# Reading the interface of a minibinder for a PDZ domain protein

The target is a PDZ/DHR/GLGF domain protein from Geobacteraceae, possibly a single domain of it: MKISLSLRQEQEAAVQGEVNGRICYDDQKTTLNLLGMTLTEVALDEERSRKLGSTQGVVVLVVDRDGDAYLGGVRNGDLVAEVNSTKITRLQVLRKVLREHDPHEPIFMFLLGGKGWRFVNLSFISSLP

The starting minibinder has 74 residues: MKKKEKKNYIVHIVSEIIEKDGEIYLKNKATLSKKISDKEAEKEILRHLKLAKKKVREMGGKPKNLPIKIKKIN

Folding the sequences together gives this model.
């Protein structure tokens, strides 16, 4: 009971925070915004769990068609399996990778989508509003 | 003090890993925006292709590269 109410309140707050805030702030518990995509933790189905080697993973909930992720080939529903050669099973791991990332270097992502694996390089990211 | 910033242009590259008839292919696409020299674009594309092939080899495959498609946007 308490857990369900807490999740509903957090979901509403995260939506409001996304509209009003910056990338790295509001989502350390439920979502992460990165390069025009919104990422969240999910429990994985059997097939994805086997391919990733984990029962949990990070997936793309939505991708902004005007953002760098979309331009680079990221799509809704992609499983973000690796970033910069680090296996990503939790948002906390991804946040650490991003904090340590040199912003003058490309970001490499290994993604599992409906058509299979893709290796994506987002190099020389444009300025975002 | 002076600013040190990379050029503000886009070189985004995706390699789709396709398995067909027991062979592994890389279908490669690069999206380029704003003015970038051909030499700089080639450098980043070659860097990406090297990493993508390495990743496939680490997975136990030996990929064949398909010709890269280049899309320019403003």

The site centres on a target strand running from Trp117 to Ile125, which pairs with the binder's first strand. To one side, a target helix presents Asp68, Leu71 and Gly72. To the other, the binder's helix meets target Phe108, Phe110 and Phe119, bordered by Glu82 and Glu105.

All structures and outcomes here are computed predictions, untested by experiment. Each candidate makes one or more swaps in the template, the best design so far.

## The first strand and its surroundings

Problem: Comment on whether p.Met1Ser/p.His12Tyr/p.Val14Leu favours or disfavours binding.

Solution: It favours predicted binding, and this candidate becomes the template. Binder Tyr12 keeps histidine's hydrogen bond to target Asp68 and its packing against Leu71, Gly72 and Leu122, while trading a bond to the Ser123 backbone for contact with Phe124. Binder Leu14 stays against target Arg118 and touches Gly73 instead of Val120. Binder Thr31 gains target Leu71, and position 1 stays out of contact. Fuller packing plausibly helps, but no swap is tested alone.

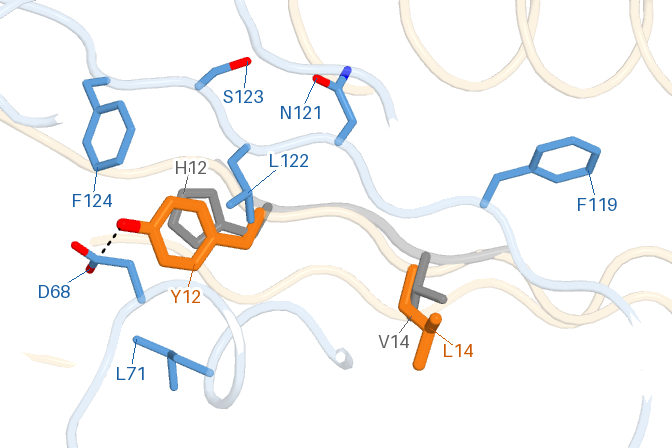
The swaps p.His12Tyr/p.Val14Leu are shown with old side chains in gray, new ones in orange, and target residues including Asp68, Leu71 and Phe124 in blue. In every panel, a dashed line is a polar contact in that particular model; the text goes by what most predictions agree on, which may be fewer bonds.

Problem: Should we worry that p.Ile73Thr might harm binding?

Solution: Yes, binding is predicted to worsen, so the template stays. Ile73, on the binder's third strand, rests against target Leu71, whereas the smaller, more polar threonine finds no lasting partner. Binder Thr31 also loses target Leu71, and binder Tyr12 loses target Phe124. Isoleucine probably supports a hydrophobic cluster beside the target helix.

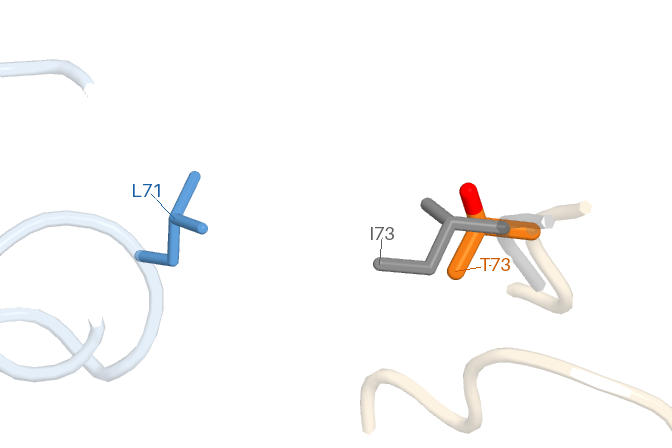
The swap p.Ile73Thr is shown beside target Leu71.

Problem: Relative to the template, would p.Lys4Leu be expected to raise or lower binding?

Solution: Neither; predicted binding is about the same, and the swap is not kept. Lys4, in the binder's opening loop, lies against target Pro129, while leucine makes no stable contact. Binder Ile36 settles against target Ile125. The proline contact appears dispensable.

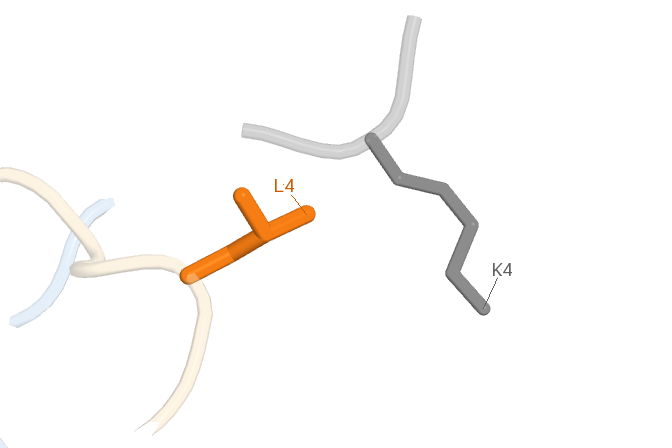
The swap p.Lys4Leu is shown with the old binder overlaid on the new pose and no target residue near enough to draw.

Problem: Does p.Lys7Val/p.Leu14Val/p.Ile36Ser compromise recognition of the target?

Solution: Yes, modelled recognition suffers, and the template stands. Binder loop position 7 loses its backbone hydrogen bond to target Ser127. Binder Val14 returns from target Gly73 to Val120, and binder Ser36 gives up a faint contact with target Ile125. Packing elsewhere shows both gains and losses. Smaller side chains at 14 and 36 may bury less hydrophobic surface, but the effects cannot be separated.

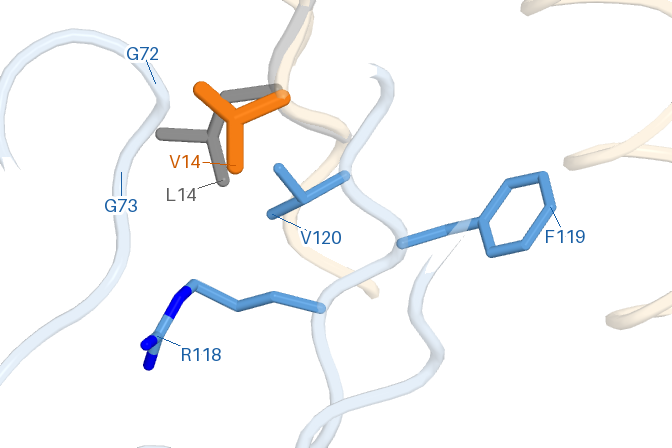
The swap p.Leu14Val is shown with target Gly73, Arg118 and Val120.

Problem: True or false: p.Lys7Asp/p.Tyr9Ile/p.Glu16Gln would boost affinity.

Solution: False; computed affinity stays level, and the template is unchanged. Binder Asp7 keeps the backbone pairing with target Ser127 and adds hydrogen bonding there. On the binder's strand, Ile9 adds packing against target Ile125, and Gln16 bonds to the backbone of target Lys115 and Trp117. The added contacts bring no clear gain, perhaps because exposed hydrogen bonds largely replace bonds to water.

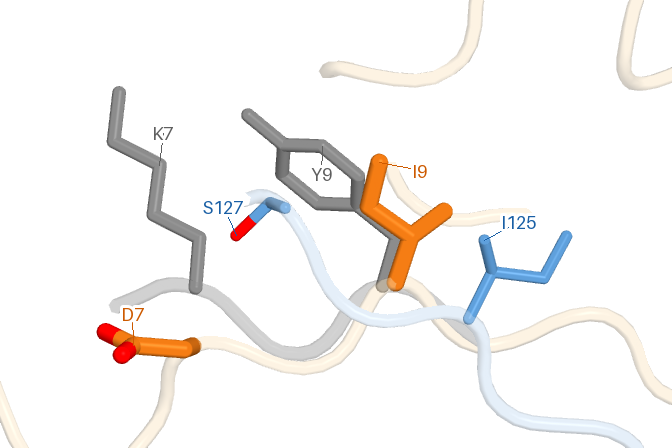
The swaps p.Lys7Asp/p.Tyr9Ile are shown with target Ile125 and Ser127.

## The middle of the strand and the helix

Problem: If we introduce p.Ser15Val, should we expect the binder to improve?

Solution: No, expect a steep decline; the template keeps serine. Both residues pair with the backbone of target Phe119 and pack against that residue. With valine, however, binder His48, Tyr12 and Thr31 lose touch with target Phe119, Phe124 and Leu71, respectively. The local contacts do not explain so large an effect, though a branched side chain may crowd this spot.

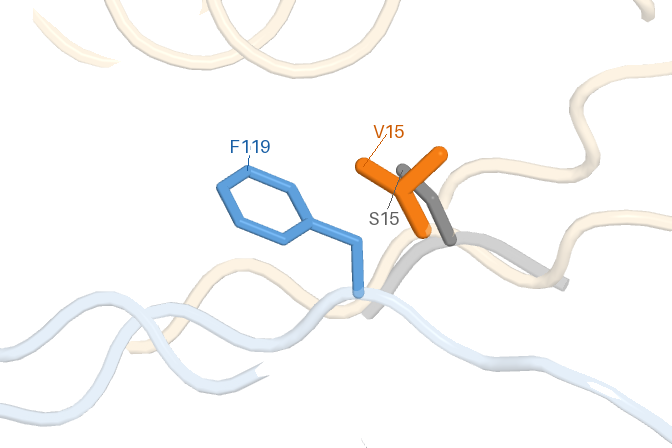
The swap p.Ser15Val is shown beside target Phe119.

Problem: Does p.Tyr12Lys favour or disfavour binding?

Solution: It strongly disfavours predicted binding and is dropped. Binder Lys12 forms a salt bridge with target Asp68 and still meets Leu71, Gly72 and Leu122, but no longer Phe124. Binder Ile10, Thr31 and Met59 also lose packing. A complementary charge apparently cannot replace a broad aromatic ring on this largely hydrophobic patch.

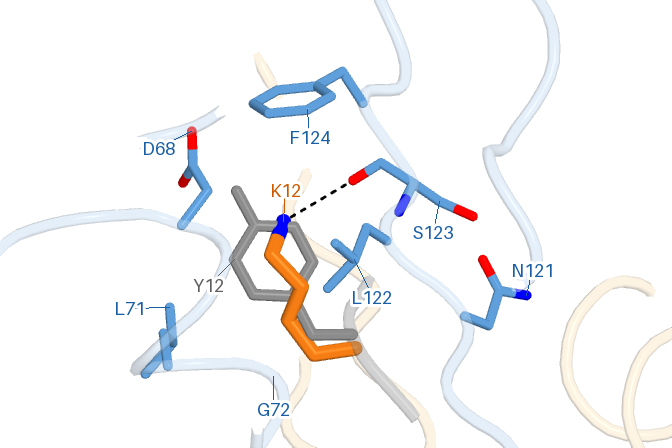
The swap p.Tyr12Lys is shown among target Asp68, Leu71, Leu122 and Phe124.

Problem: Is there reason to fear that p.Lys4Phe/p.Arg47Gly/p.His48Trp spoils binding?

Solution: Yes, binding is predicted to worsen greatly, so the template stays. In the binder's helix, Gly47 gives up arginine's salt bridge to target Glu105 and its contact with Pro106. Binder Trp48 meets target Phe108, Phe119 and Asn121 as histidine does, but binder Ala52 loses target Phe119. Binder Phe4 leaves target Pro129 and only grazes Leu128. Glycine may destabilise the helix and tryptophan may crowd it; neither is tested alone.

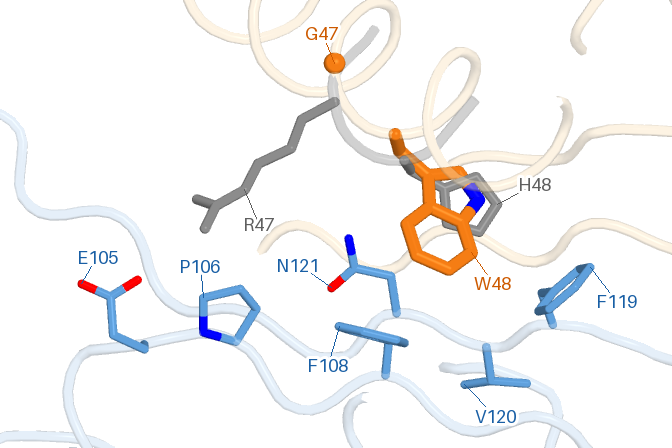
The swaps p.Arg47Gly/p.His48Trp are shown with target Glu105, Pro106, Phe108 and Phe119.

## The binder's N-terminal loop

Problem: Would p.Lys7Gly raise or lower binding relative to the template?

Solution: Neither; binding is expected to stay much the same, and lysine is retained. Binder Gly7 loses the backbone hydrogen bond to target Ser127 and merely brushes Ile125 and Ser126. That bond, at the fringe of the paired strands, seems to contribute little.

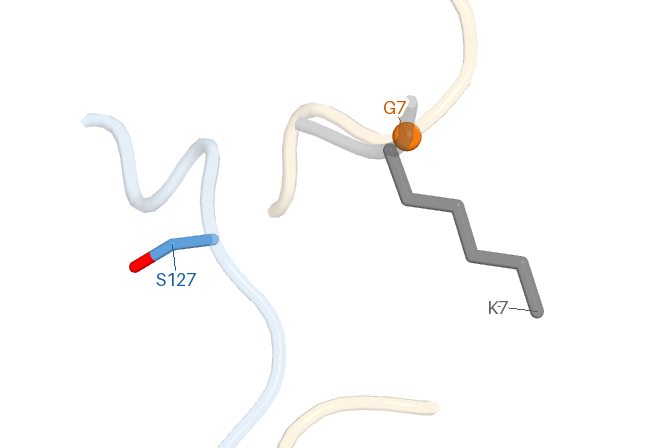
The swap p.Lys7Gly is shown beside target Ser127.

Problem: Does p.Glu5Ile compromise recognition?

Solution: No, modelled recognition is unaffected, and the template stands. Binder Glu5 only skims target Ser127 and Pro129, and isoleucine has no persistent contact. A hydrophobic side chain presumably offers little without a surface to settle on.

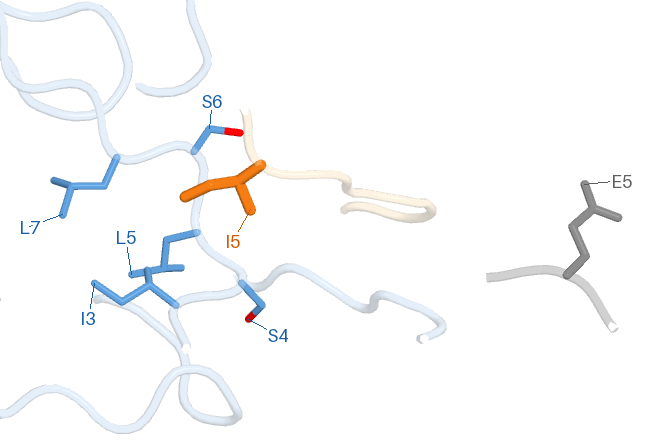
The swap p.Glu5Ile is shown with target residues Ile3 through Leu7, the old binder overlaid on the new pose.

## The strand and helix faces

Problem: True or false: p.Tyr12Ser/p.Glu16Val/p.Glu44Asp would increase affinity.

Solution: False; predicted affinity falls sharply, and the candidate is discarded. Binder Ser12 loses the bond to target Asp68 and retains only glancing contacts. Binder Val16 still meets target Arg118, but the shortened binder Asp44 lets go of target Ser123 and Ile125. Backbone pairing at binder positions 7 and 9 also disappears. Losing the ring is a likely contributor, given the lysine result, although the other swaps may share responsibility.

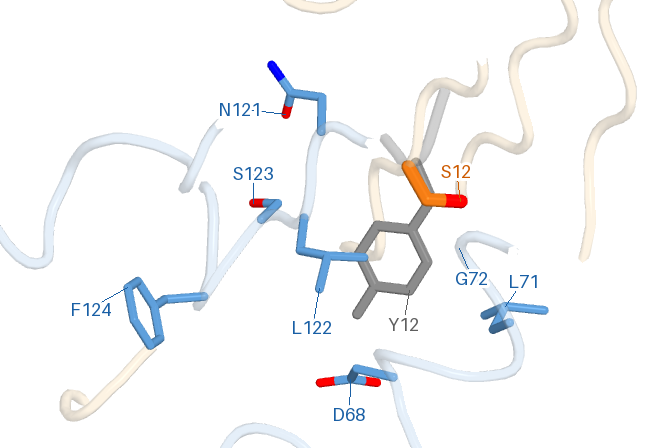
The swap p.Tyr12Ser is shown among target Asp68, Leu71, Gly72 and Asn121.

Problem: Should we expect p.Ala52Trp to improve the binder?

Solution: No, expect a large decline; alanine stays. Either side chain on the binder's helix touches target Phe119, and binder His48 even gains target Val120. No lost contact explains the result. A reasonable inference is that alanine lets the helix sit close to the target's aromatic patch, where tryptophan is too bulky.

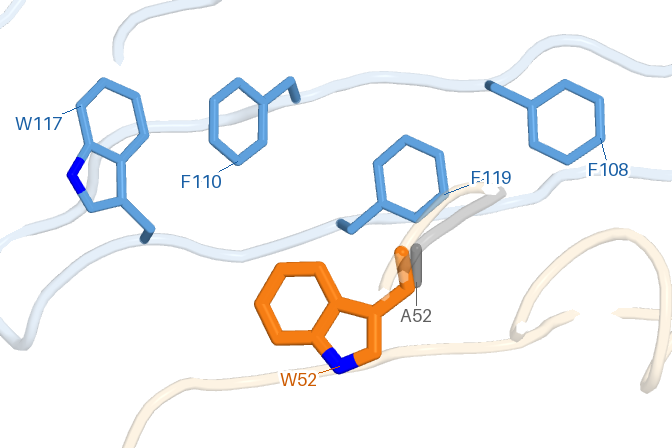
The swap p.Ala52Trp is shown with target Phe108, Phe110, Trp117 and Phe119.

Problem: Comment on whether p.Lys4Arg/p.Glu16Lys/p.Leu51Phe favours or disfavours binding.

Solution: It heavily disfavours computed binding and is not adopted. Binder Arg4 loses target Pro129. Binder Lys16 remains against target Arg118, now pairing like charges, while binder Phe51 puts a larger side chain against target Phe108. Binder Ile10 and Met59 lose target Phe124 and Phe110, respectively. Repulsion, crowding or both could be responsible.

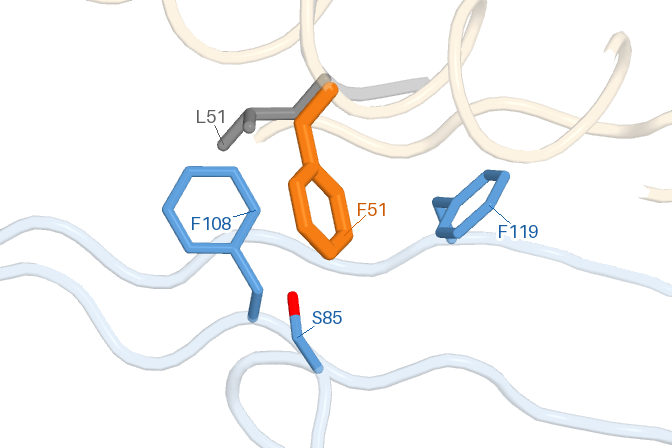
The swap p.Leu51Phe is shown with target Ser85, Phe108 and Phe119.

Problem: Should we worry that p.Ile13Val/p.Glu40Asp/p.Arg47Tyr might damage binding?

Solution: No, it is predicted to leave binding alone, and the template stays. Binder Val13 preserves backbone pairing with target Asn121, while binder Asp40 loosens the contact with target Ile125. Binder Tyr47 abandons target Glu105 and Pro106 and just brushes Asn121. The salt bridge at position 47 therefore looks dispensable, at least in this combination.

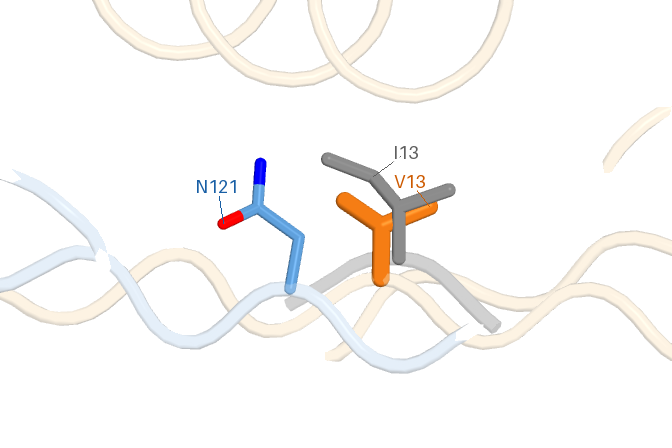
The swap p.Ile13Val is shown beside target Asn121.

Problem: Compared with the template, would p.Tyr12Asn raise or lower binding?

Solution: It is expected to lower it greatly, so tyrosine remains. Binder Asn12 touches target Gly72 and Leu122 and bonds to the Ser123 backbone, but loses Asp68, Leu71 and Phe124. Backbone pairing at binder positions 7 and 9 comes undone, and binder Glu44 approaches the like-charged target Glu105. Tyrosine seems to suit this site because it combines broad packing with enough reach for a hydrogen bond.

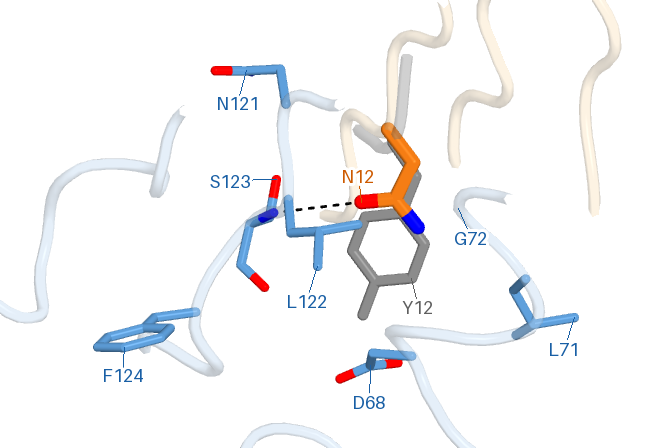
The swap p.Tyr12Asn is shown among target Asp68, Leu71, Ser123 and Phe124.

## The edges of the interface

Problem: Does p.Tyr9Leu compromise recognition of the target?

Solution: No, predicted recognition improves, and this candidate becomes the template. At the start of the binder's strand, Leu9 keeps the backbone bond to target Ile125 but drops tyrosine's contact with Ser127. Target Phe124 now meets binder Asn8 instead of Ile10. These small rearrangements do not clearly explain the gain.

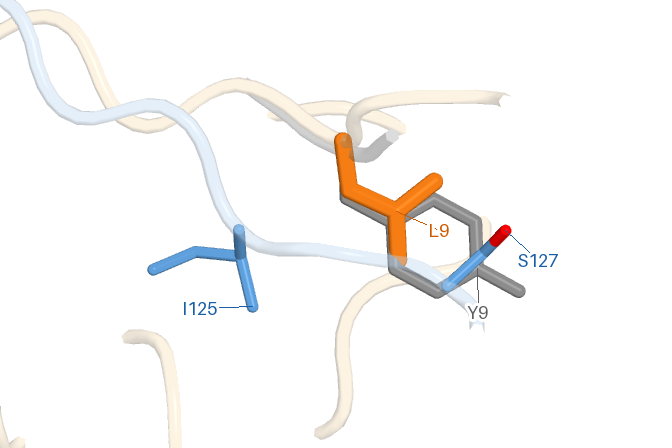
The swap p.Tyr9Leu is shown with target Ile125 and Ser127.

Problem: True or false: p.Lys6Ile/p.Ile36His/p.Lys55Gln would boost affinity.

Solution: False; modelled affinity drops steeply, and the template stands. On the binder's helix, Gln55 still lies against target Phe110 and Phe119, but the salt bridge to Glu82 becomes a hydrogen bond. In the binder's loops, His36 loses target Ile125 and Ile6 grazes target Ser126. The binder shifts position, and its Leu9 unpairs from target Ile125. Lost charge pairing and lost hydrophobic packing are both plausible causes.

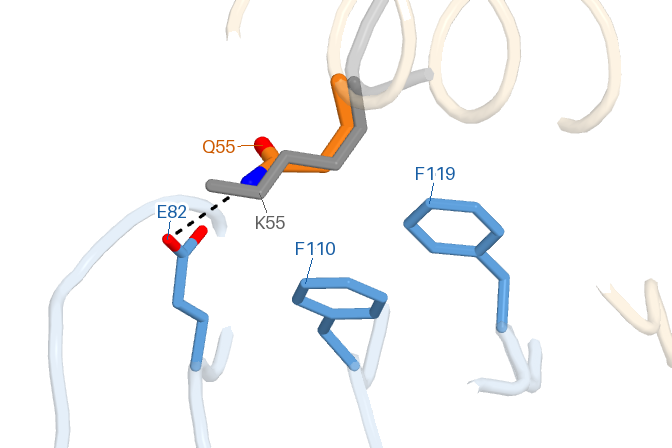
The swap p.Lys55Gln is shown with target Glu82, Phe110 and Phe119.

Problem: If we introduce p.Lys3Phe/p.Ser33Asp/p.Glu40Arg, should we expect the binder to improve?

Solution: Yes, improvement is expected, and these swaps enter the template. Binder positions 3 and 33, in the opening loop and second strand, have no lasting target contact before or after. On the helix, Arg40 lies against target Ile125 as glutamate does. Binder Glu44 loses its bond to target Ser123, and binder His48 loses target Phe119. The contacts leave the gain unexplained, and no single swap can be credited.

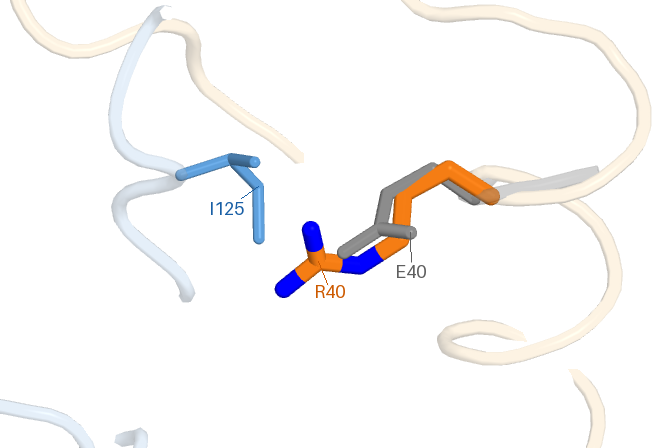
The swap p.Glu40Arg is shown beside target Ile125.

## The whole interface

The best design carries p.Met1Ser/p.Lys3Phe/p.Tyr9Leu/p.His12Tyr/p.Val14Leu/p.Ser33Asp/p.Glu40Arg and is predicted to be far better than the start.

Its sequence is: SKFKEKKNLIVYILSEIIEKDGEIYLKNKATLDKKISDKRAEKEILRHLKLAKKKVREMGGKPKNLPIKIKKIN

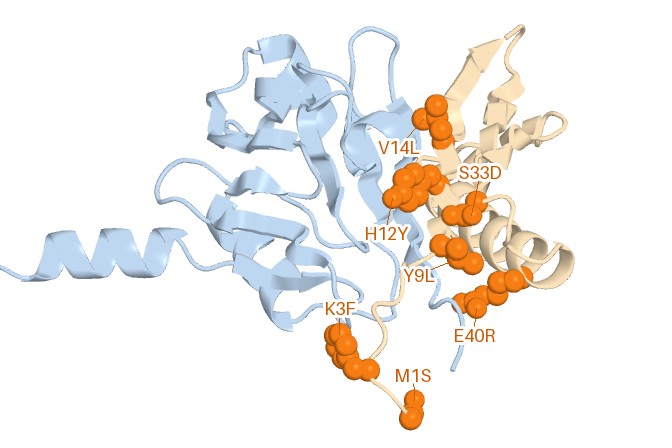
The final complex is shown with the target in pale blue, the binder in pale orange, and side chains that differ from the start as orange spheres.

The predictions favour a binder strand whose positions 9, 11, 13, 15 and 17 pair with the target backbone from Ile125 to Trp117. The clearest side-chain preference is tyrosine at binder position 12, bonding to target Asp68 while covering Leu71, Gly72, Leu122 and Phe124. In the binder, leucine is preferred to tyrosine at 9, serine to valine at 15, and isoleucine to threonine at 73. Leu14 and Arg40 belong to improved candidates, but their separate worth is unknown.

On the binder's helix, the favoured arrangement sets a small Ala52 against target Phe119, with His48, Leu51 and Met59 covering the surrounding aromatic patch. Binder Lys55 pairs with target Glu82, and binder loop residue Ile36 covers target Ile125. Of these, only position 52 is tested alone.

The predictions argue against replacing the ring at binder position 12 with lysine or a small polar group, and against adding bulk at 15 or 52. More tentatively, they discourage larger rings at 48 and 51, glycine at 47, a positive charge at 16, a polar residue at 36 and a neutral one at 55. Single swaps at 4, 5 and 7 change little, so the fit of the strand and helix deserves attention first.